The binder covers a mostly helical surface of a phage tail assembly chaperone from Pseudomonadota, where nonpolar side chains lie among charged ones beside a short loop. All structures and binding effects here are computed rather than measured, and may be mistaken.

Target sequence: MNYKSLLKPNSAPTEIPALGQKVFVRRLSSTELDDYLKAIDRETDNDKLNVLGIELFLGALVNEDGSKPKKTDLPTVAELLAVHAPGDLKEAVMDVQRNSYGTLETARKN

Starting nanobody (VHH): EVQLVESGGGLVQAGGSLRLSCAASGSIDGLLMMGWYRQAPGKQRVVVASIRTSGKTYYSNSVKGRFTISRDNAKNTVYLQMNSLKPEDTAVYYCWLFNKSLDKYWGQGTQVTVSS

The two are predicted to dock like this:
């Protein structure tokens, strides 16, 4: 048994509603989520905190078949900020995190 | 609304120790991380230490080995044990909290002064 096959995660994309439409997201890796928290750790500017969250959301987007979207098919952070309310953007970021963590994140806080 | 109250600051001689506390209260929508940063007079604020709910910690290089961050889960309280204090540690120390609603909150700060 070659356990390096474990480096190939076998999860289909999840369809979620985000920002007024249906999108497909992958589960973020433990390293990706930890790097996000390290960036939050160092960042004290609320506007830049919002940018970090939106970048996490964009990084989780995949095509329906799970392939990486073309760069030209993705909006920029600035474009999303220009058209979406802060609450809607936060909800999209929270949904990507929820999809990646499952149930662990929320249960330990109570 | 989350409120953060720092305590434990004060005047101490170089080589001494202080323990800072920060208690979070209010409508905390699930805690992800708590931490400390500091701002010396005329300087930009800098990261000191943080702790995730998993217990994983981060320290800036300037305090690593001298400062210890810890957390009391039952009280939503974070502590900063500061040992071997130097005059360079003189600053206002601010507590912060980041929650599952992706909001970051800041305390009013507590002054730490280390005399030579």
């Amino acid at each position: 048994m070659n356990y390096k096959s474990l480096l190939k995660p076998n999860s289909a994309p999840t369809e979620i509603p985000a920002l007024g439409q249906k999108v497909f997201v992958r589960r973020l890796s433990s390293t990706e989520l930890d790097d996000y928290l390290k960036a939050i750790d160092r960042e004290t500017d609320n506007d830049k905190l919002n940018v970090l969250g939106i970048e996490l959301f964009l990084g989780a987007l995949v095509n329906e078949d799970g392939s990486k979207p073309k760069k030209t098919d993705l909006p920029t952070v600035a474009e999303l900020l220009a058209v979406h309310a802060p609450g809607d953007l936060k909800e999209a970021v929270m949904d990507v995190q929820r999809n990646s963590y499952g149930t662990l994140e929320t249960a330990r806080k109570n | 609304e989350v409120q953060l109250v720092e305590s434990g600051g004060g005047l101490v001689q170089a080589g001494g120790s202080l323990r800072l506390s920060c208690a979070a209260s209010g409508s905390i929508d699930g805690l992800l991380m708590m931490g400390w940063y500091r701002q010396a007079p005329g300087k930009q604020r800098v990261v000191v230490a943080s702790i995730r709910t998993s217990g994983k910690t981060y320290y800036s290089n300037s305090v690593k080995g001298r400062f210890t961050i810890s957390r009391d889960n039952a009280k939503n309280t974070v502590y900063l044990q500061m040992n071997s204090l130097k005059p360079e540690d003189t600053a206002v120390y601010y507590c912060w909290l980041f929650n599952k609603s992706l909001d970051k909150y800041w305390g009013q700060g507590t002054q730490v002064t280390v005399s030579s």

Numbering is sequential along each chain, and all substitutions are in the binder. Initially, binder Met33, Ser50, Arg52 and Trp96 surround target Asp41, while the CDR3 loop also reaches target Ile40, Leu49 and the helix bearing Lys90 and Met94. Each mutant is compared with its parent, the best design so far.

## Mutant 1

With p.Leu102Val and p.Lys104Ile in CDR3, the nanobody is predicted to bind much worse. In the parent, Leu102 rests against target Val93 and Met94, and Lys104 hydrogen-bonds to the backbone of target Ile40 and Glu43. Valine has less reach and an isoleucine side chain cannot hydrogen-bond, so either may explain why the mutant finds no reliable placement.

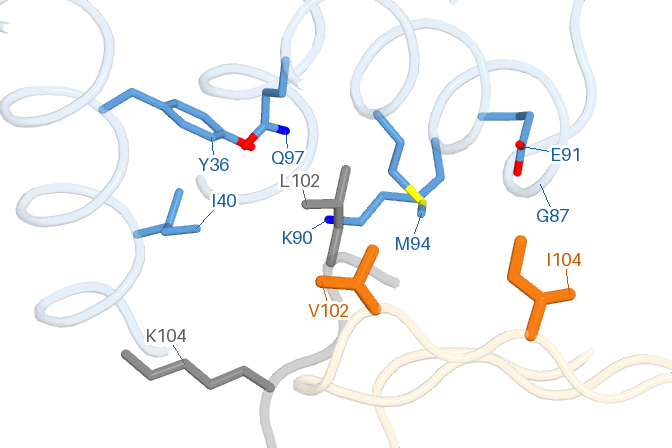
Binder p.Leu102Val and p.Lys104Ile, with old side chains gray, new ones orange, and target residues including Ile40 and Met94 blue. Dashes in these pictures mark polar contacts in a single prediction; the text goes by what most predictions agree on, which may be fewer bonds.

## Mutant 2

Alone, p.Lys104Tyr is predicted to impair binding severely. The complex becomes uncertain, plausibly because a rigid ring cannot follow lysine's path past target Leu49 to the backbone of Ile40 and Glu43.

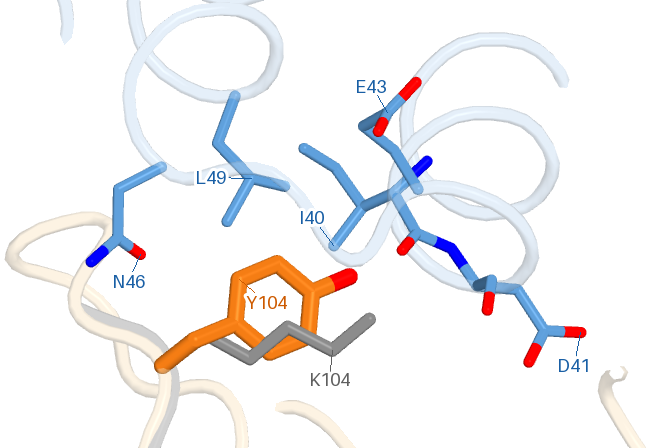
Binder p.Lys104Tyr, overlaid on the parent's pose, with target Ile40, Glu43 and Leu49.

## Mutant 3

The pair p.Leu31Val in CDR1 and p.Ser54Asn in CDR2 outperforms the parent in silico. Neither position touches the target consistently before or after, so the contacts leave the gain unexplained. Both substitutions carry forward.

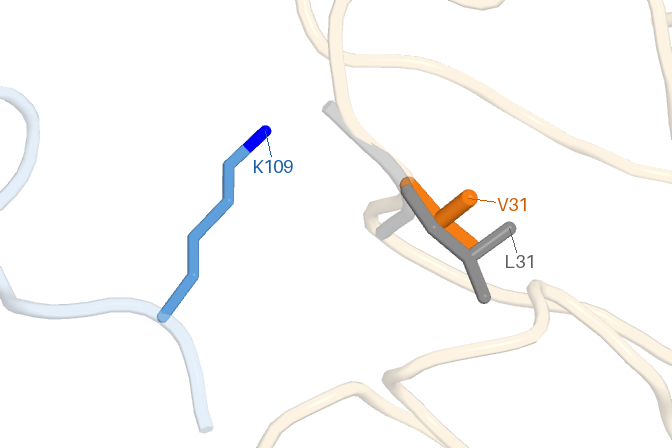
Binder p.Leu31Val, shown with target Lys109.

## Mutant 4

The modelled interface deteriorates sharply with p.Phe98Met and p.Ser101His in CDR3. The parent's Phe98 lies against target Ile40, while its Ser101 only grazes target Lys90 and Met94. No dependable complex emerges, and either the lost ring or the bulkier histidine could be responsible.

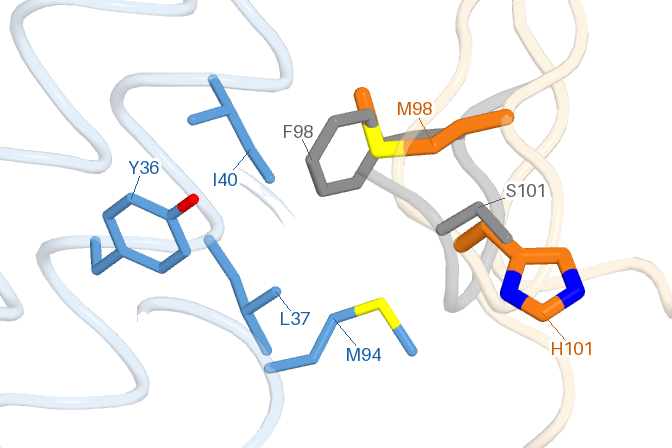
Binder p.Phe98Met and p.Ser101His with target Tyr36, Leu37, Ile40 and Met94.

## Mutant 5

Together, p.Trp96Tyr and p.Ser101Thr in CDR3 are predicted to improve binding. Where tryptophan merely rests on target Asp41, tyrosine hydrogen-bonds to it, a hydroxyl being a natural partner for a carboxylate. Threonine, with its extra methyl group, settles against target Met94, and binder Leu102 gains contact with target Lys90. Either substitution may supply the benefit, and both are kept.

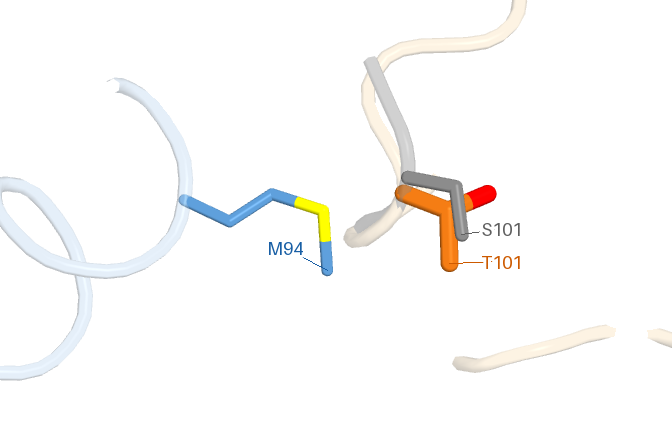
Binder p.Ser101Thr with target Met94.

## Mutant 6

Combining p.Ser50Gly in CDR2 with p.Leu102Phe and p.Asp103Asn in CDR3 is expected to hurt greatly. Glycine removes the hydroxyl that bonds to target Asp41, and asparagine removes the charge that pairs with target Lys90. Phenylalanine adds bulk where leucine meets target Lys90, Val93 and Met94. The mutant has no reliable placement, and these possible costs cannot be separated.

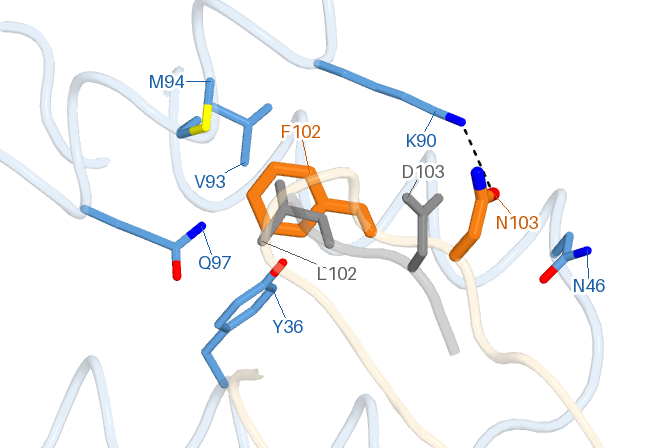
Binder p.Leu102Phe and p.Asp103Asn with target Lys90, Val93 and Met94.

## Mutant 7

The CDR3 trio p.Phe98Ile, p.Lys100Phe and p.Leu102Ile underperforms badly in silico. Binder residue 98 keeps target Ile40 but loses Tyr36 and Leu37, and binder residue 102 leaves target Lys90, Val93 and Met94 for Ile40 and Leu49. The new Phe100 lies against target Met94 and Arg98, and its backbone hydrogen-bonds to target Gln97. The losses appear to outweigh these additions.

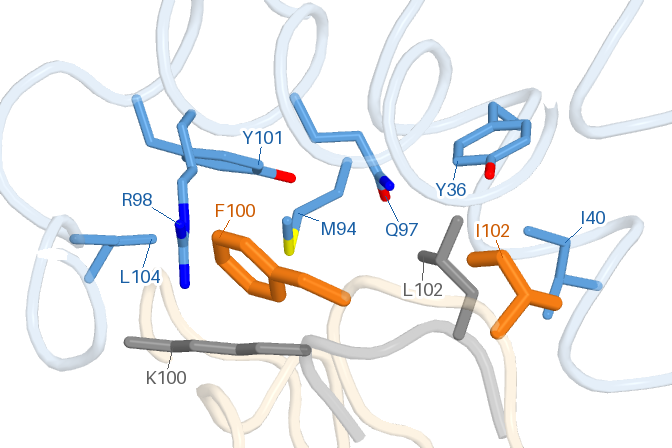
Binder p.Leu102Ile and p.Lys100Phe with target Ile40, Met94, Gln97 and Arg98.

## Mutant 8

Binding is predicted to be much worse with p.Tyr58Asp in CDR2 plus p.Leu102Ile and p.Lys104Arg in CDR3. The parent's Tyr58 skims target Asp41, so an aspartate there might be repelled. Isoleucine may also fit target Val93 and Met94 less well than leucine. With the complex unresolved, arginine's own effect is unknown.

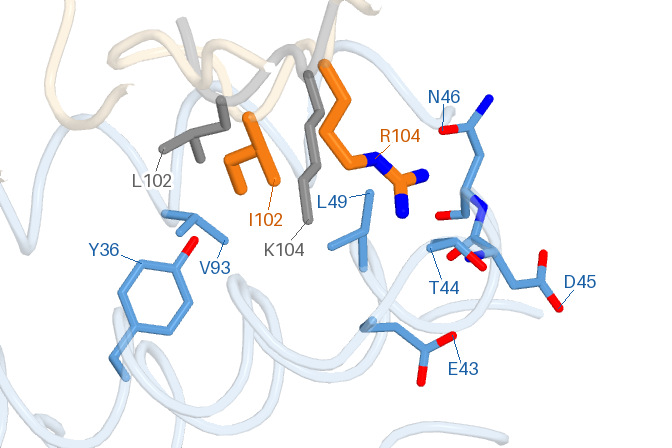
Binder p.Lys104Arg and p.Leu102Ile, overlaid on the parent's pose, with target Glu43, Asn46, Leu49 and Val93.

## Mutant 9

Introducing p.Met33Asp in CDR1 with p.Phe98Leu and p.Thr101Pro in CDR3 is predicted to impair binding heavily. Aspartate puts a negative charge where methionine touches target Leu37, Ile40 and the acidic Asp41. Leucine removes the ring lying on target Tyr36, Leu37 and Ile40, and proline may distort the loop beside target Met94. Any of these could account for the lack of a convincing complex.

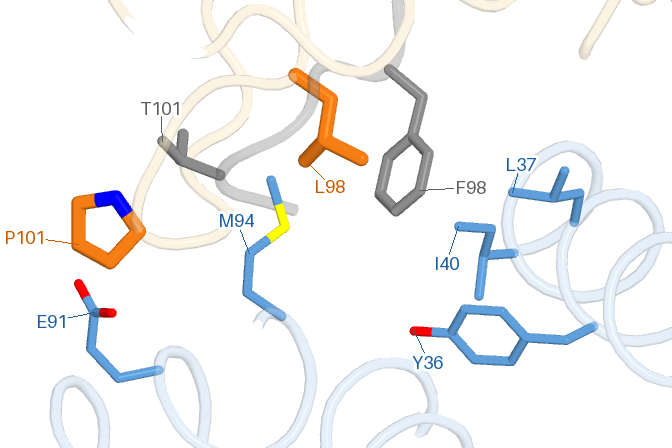
Binder p.Thr101Pro and p.Phe98Leu with target Tyr36, Leu37, Ile40 and Met94.

## Mutant 10

With one substitution in each CDR, p.Met33Ala, p.Tyr58Lys and p.Thr101Ser, the modelled interface deteriorates greatly. Alanine and serine trim side chains that touch target Ile40 and Met94 respectively, while lysine replaces a ring at the edge of target Asp41. Lost packing is a plausible cause, though the mutant's placement is too uncertain to show it.

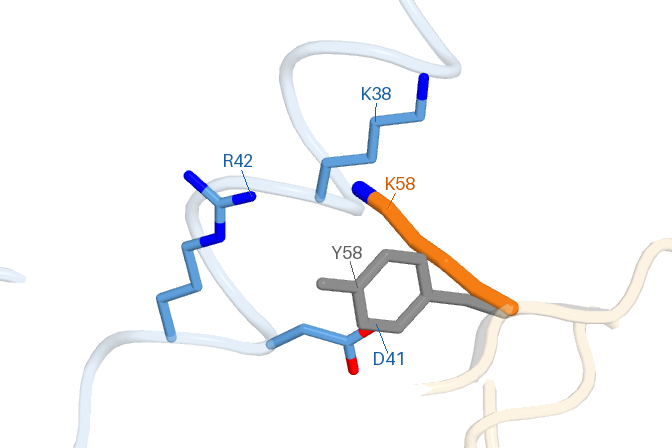
Binder p.Tyr58Lys, overlaid on the parent's pose, with target Lys38, Asp41 and Arg42.

## Mutant 11

A mutant bearing p.Leu32Tyr and p.Met33Gln in CDR1 and p.Phe98Leu in CDR3 is predicted to bind far more weakly. Tyrosine enlarges a residue that only brushes target Gln97. The other two add polarity and remove a ring over target Leu37 and Ile40, which may suit that nonpolar patch poorly. No trustworthy pose is available to tell which matters.

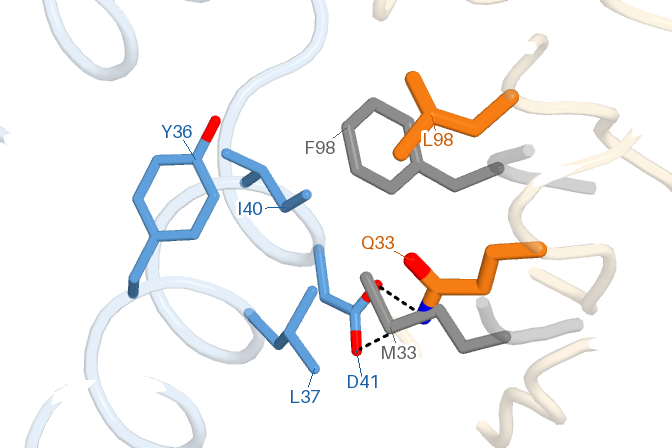
Binder p.Met33Gln and p.Phe98Leu with target Tyr36, Leu37, Ile40 and Asp41.

## Mutant 12

The single CDR3 substitution p.Lys100Met is expected to help. Lysine hardly reaches target Met94, whereas methionine lies against target Gln97 and Tyr101 and makes a backbone hydrogen bond to that glutamine. An uncharged chain probably suits this helix face, which also carries target Arg98.

Elsewhere, binder Leu32 gains target Leu37 and Tyr101, binder Leu102 trades target Lys90 for Gly53, and binder Tyr37 loses contacts with target Asp41 and Glu43. This mutant becomes the parent.

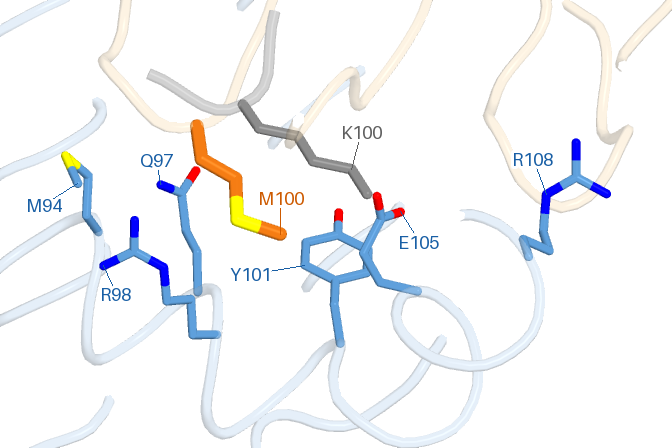
Binder p.Lys100Met with target Met94, Gln97, Arg98 and Tyr101.

## Mutant 13

With p.Ile28Leu and p.Met33Thr in CDR1 and p.Lys104Arg in CDR3, the modelled interface improves. Arginine preserves lysine's hydrogen bonds to the target backbone and adds one to target Asn46, consistent with its extra donor groups. Binder residue 28 still has no steady contact, and Thr33 only skims target Leu37 and Asp41.

Binder Met100 and Leu102 pick up target Met94 and Lys90 respectively, while binder Arg52 and Trp106 let go of target Asp34 and Thr44. Arginine is a plausible contributor but is never tested alone, and its presence in mutant 8 suggests that its companions matter. All three substitutions carry forward.

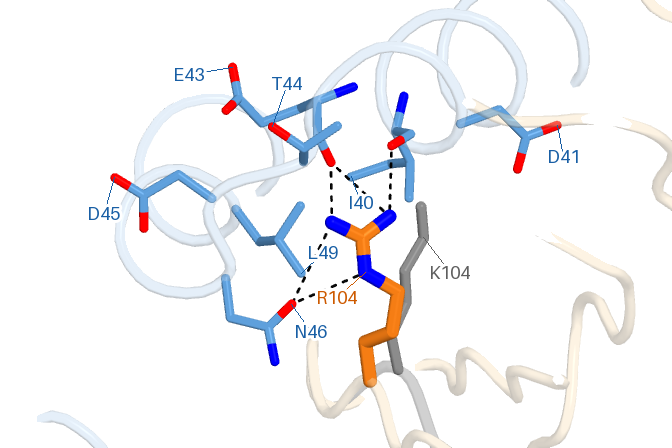
Binder p.Lys104Arg with target Ile40, Glu43, Asn46 and Leu49.

## Mutant 14

Pairing p.Gly30Ile in CDR1 with p.Phe98Tyr in CDR3 underperforms in silico. Isoleucine makes a new contact with target Thr103, and binder Asp29 gains a salt bridge to target Arg98. Tyrosine hydrogen-bonds to target Tyr36 but loses target Leu49, and binder Met100 slips off target Met94. A hydroxyl may be costly in this nonpolar patch, though the mixed contacts do not settle the cause.

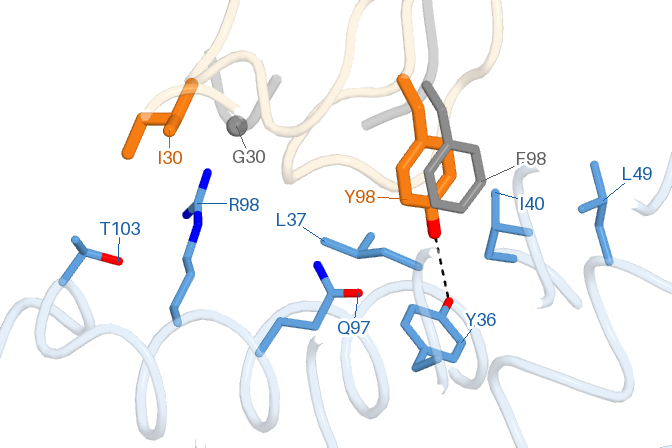
Binder p.Phe98Tyr and p.Gly30Ile with target Tyr36, Leu49, Arg98 and Thr103.

## Mutant 15

Across the three CDRs, p.Leu32Ala, p.Ser50Ala and p.Arg104Gly are expected to hurt severely. They remove, in order, the leucine resting on target Leu37 and Tyr101, the hydroxyl bonded to target Asp41, and the side chain holding the target loop. Those combined losses probably explain why no clear binding arrangement remains.

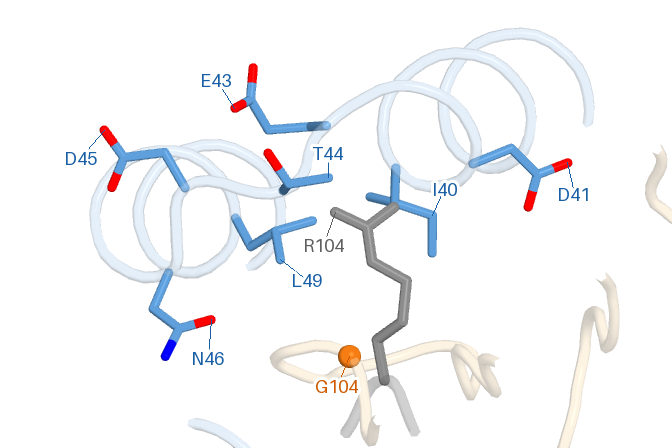
Binder p.Arg104Gly with target Ile40, Glu43, Asn46 and Leu49.

## Mutant 16

In CDR2, p.Tyr58Ile leaves predicted binding essentially unchanged. Tyrosine only grazes target Asp41 and isoleucine makes no lasting contact, suggesting that the ring contributes little. The parent is retained.

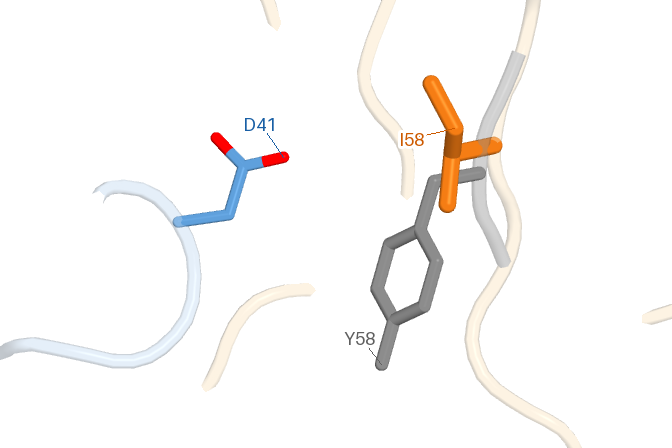
Binder p.Tyr58Ile with target Asp41.

## What the target wants

The best design is mutant 13, which is predicted to bind much better than the starting nanobody. It carries p.Ile28Leu, p.Leu31Val, p.Met33Thr, p.Ser54Asn, p.Trp96Tyr, p.Lys100Met, p.Ser101Thr and p.Lys104Arg.

Final sequence: EVQLVESGGGLVQAGGSLRLSCAASGSLDGVLTMGWYRQAPGKQRVVVASIRTNGKTYYSNSVKGRFTISRDNAKNTVYLQMNSLKPEDTAVYYCYLFNMTLDRYWGQGTQVTVSS

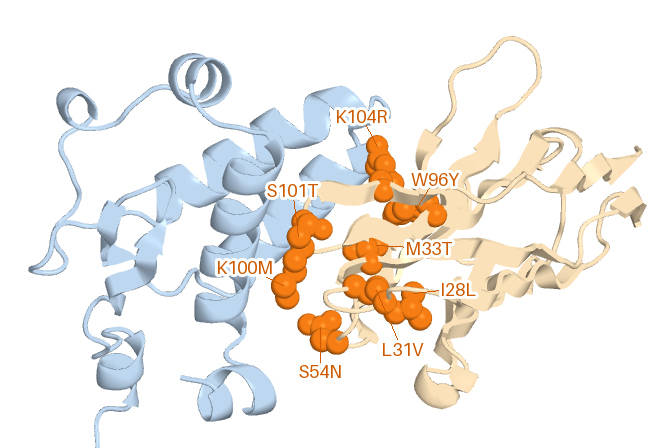
The whole final complex, with the target pale blue, the binder pale orange, and side chains that differ from the start as orange spheres.

The predictions favor polar partners around target Asp41: hydroxyls from binder Ser50 and Tyr96, and a positive charge from binder Arg52. They also favor a long, positively charged hydrogen-bond donor at binder position 104, where arginine reaches target Asn46 and the backbone of Ile40 and Glu43. Binder Lys56 and Asp103 retain salt bridges to target Asp34 and Lys90 respectively.

For packing, the preferred design sets Phe98 against target Tyr36, Leu37, Ile40 and Leu49. Its Met100, Thr101 and Leu102 lay uncharged side chains along the target helix from Lys90 to Tyr101, and its Leu32 bridges the two patches.

The predictions argue against tyrosine at binder position 104 and against stripping several polar contacts at once. Every mutant that replaces binder Ser50, Phe98 or Leu102, or puts an acid near target Asp41, also underperforms in silico, although each carries other substitutions that may share the blame.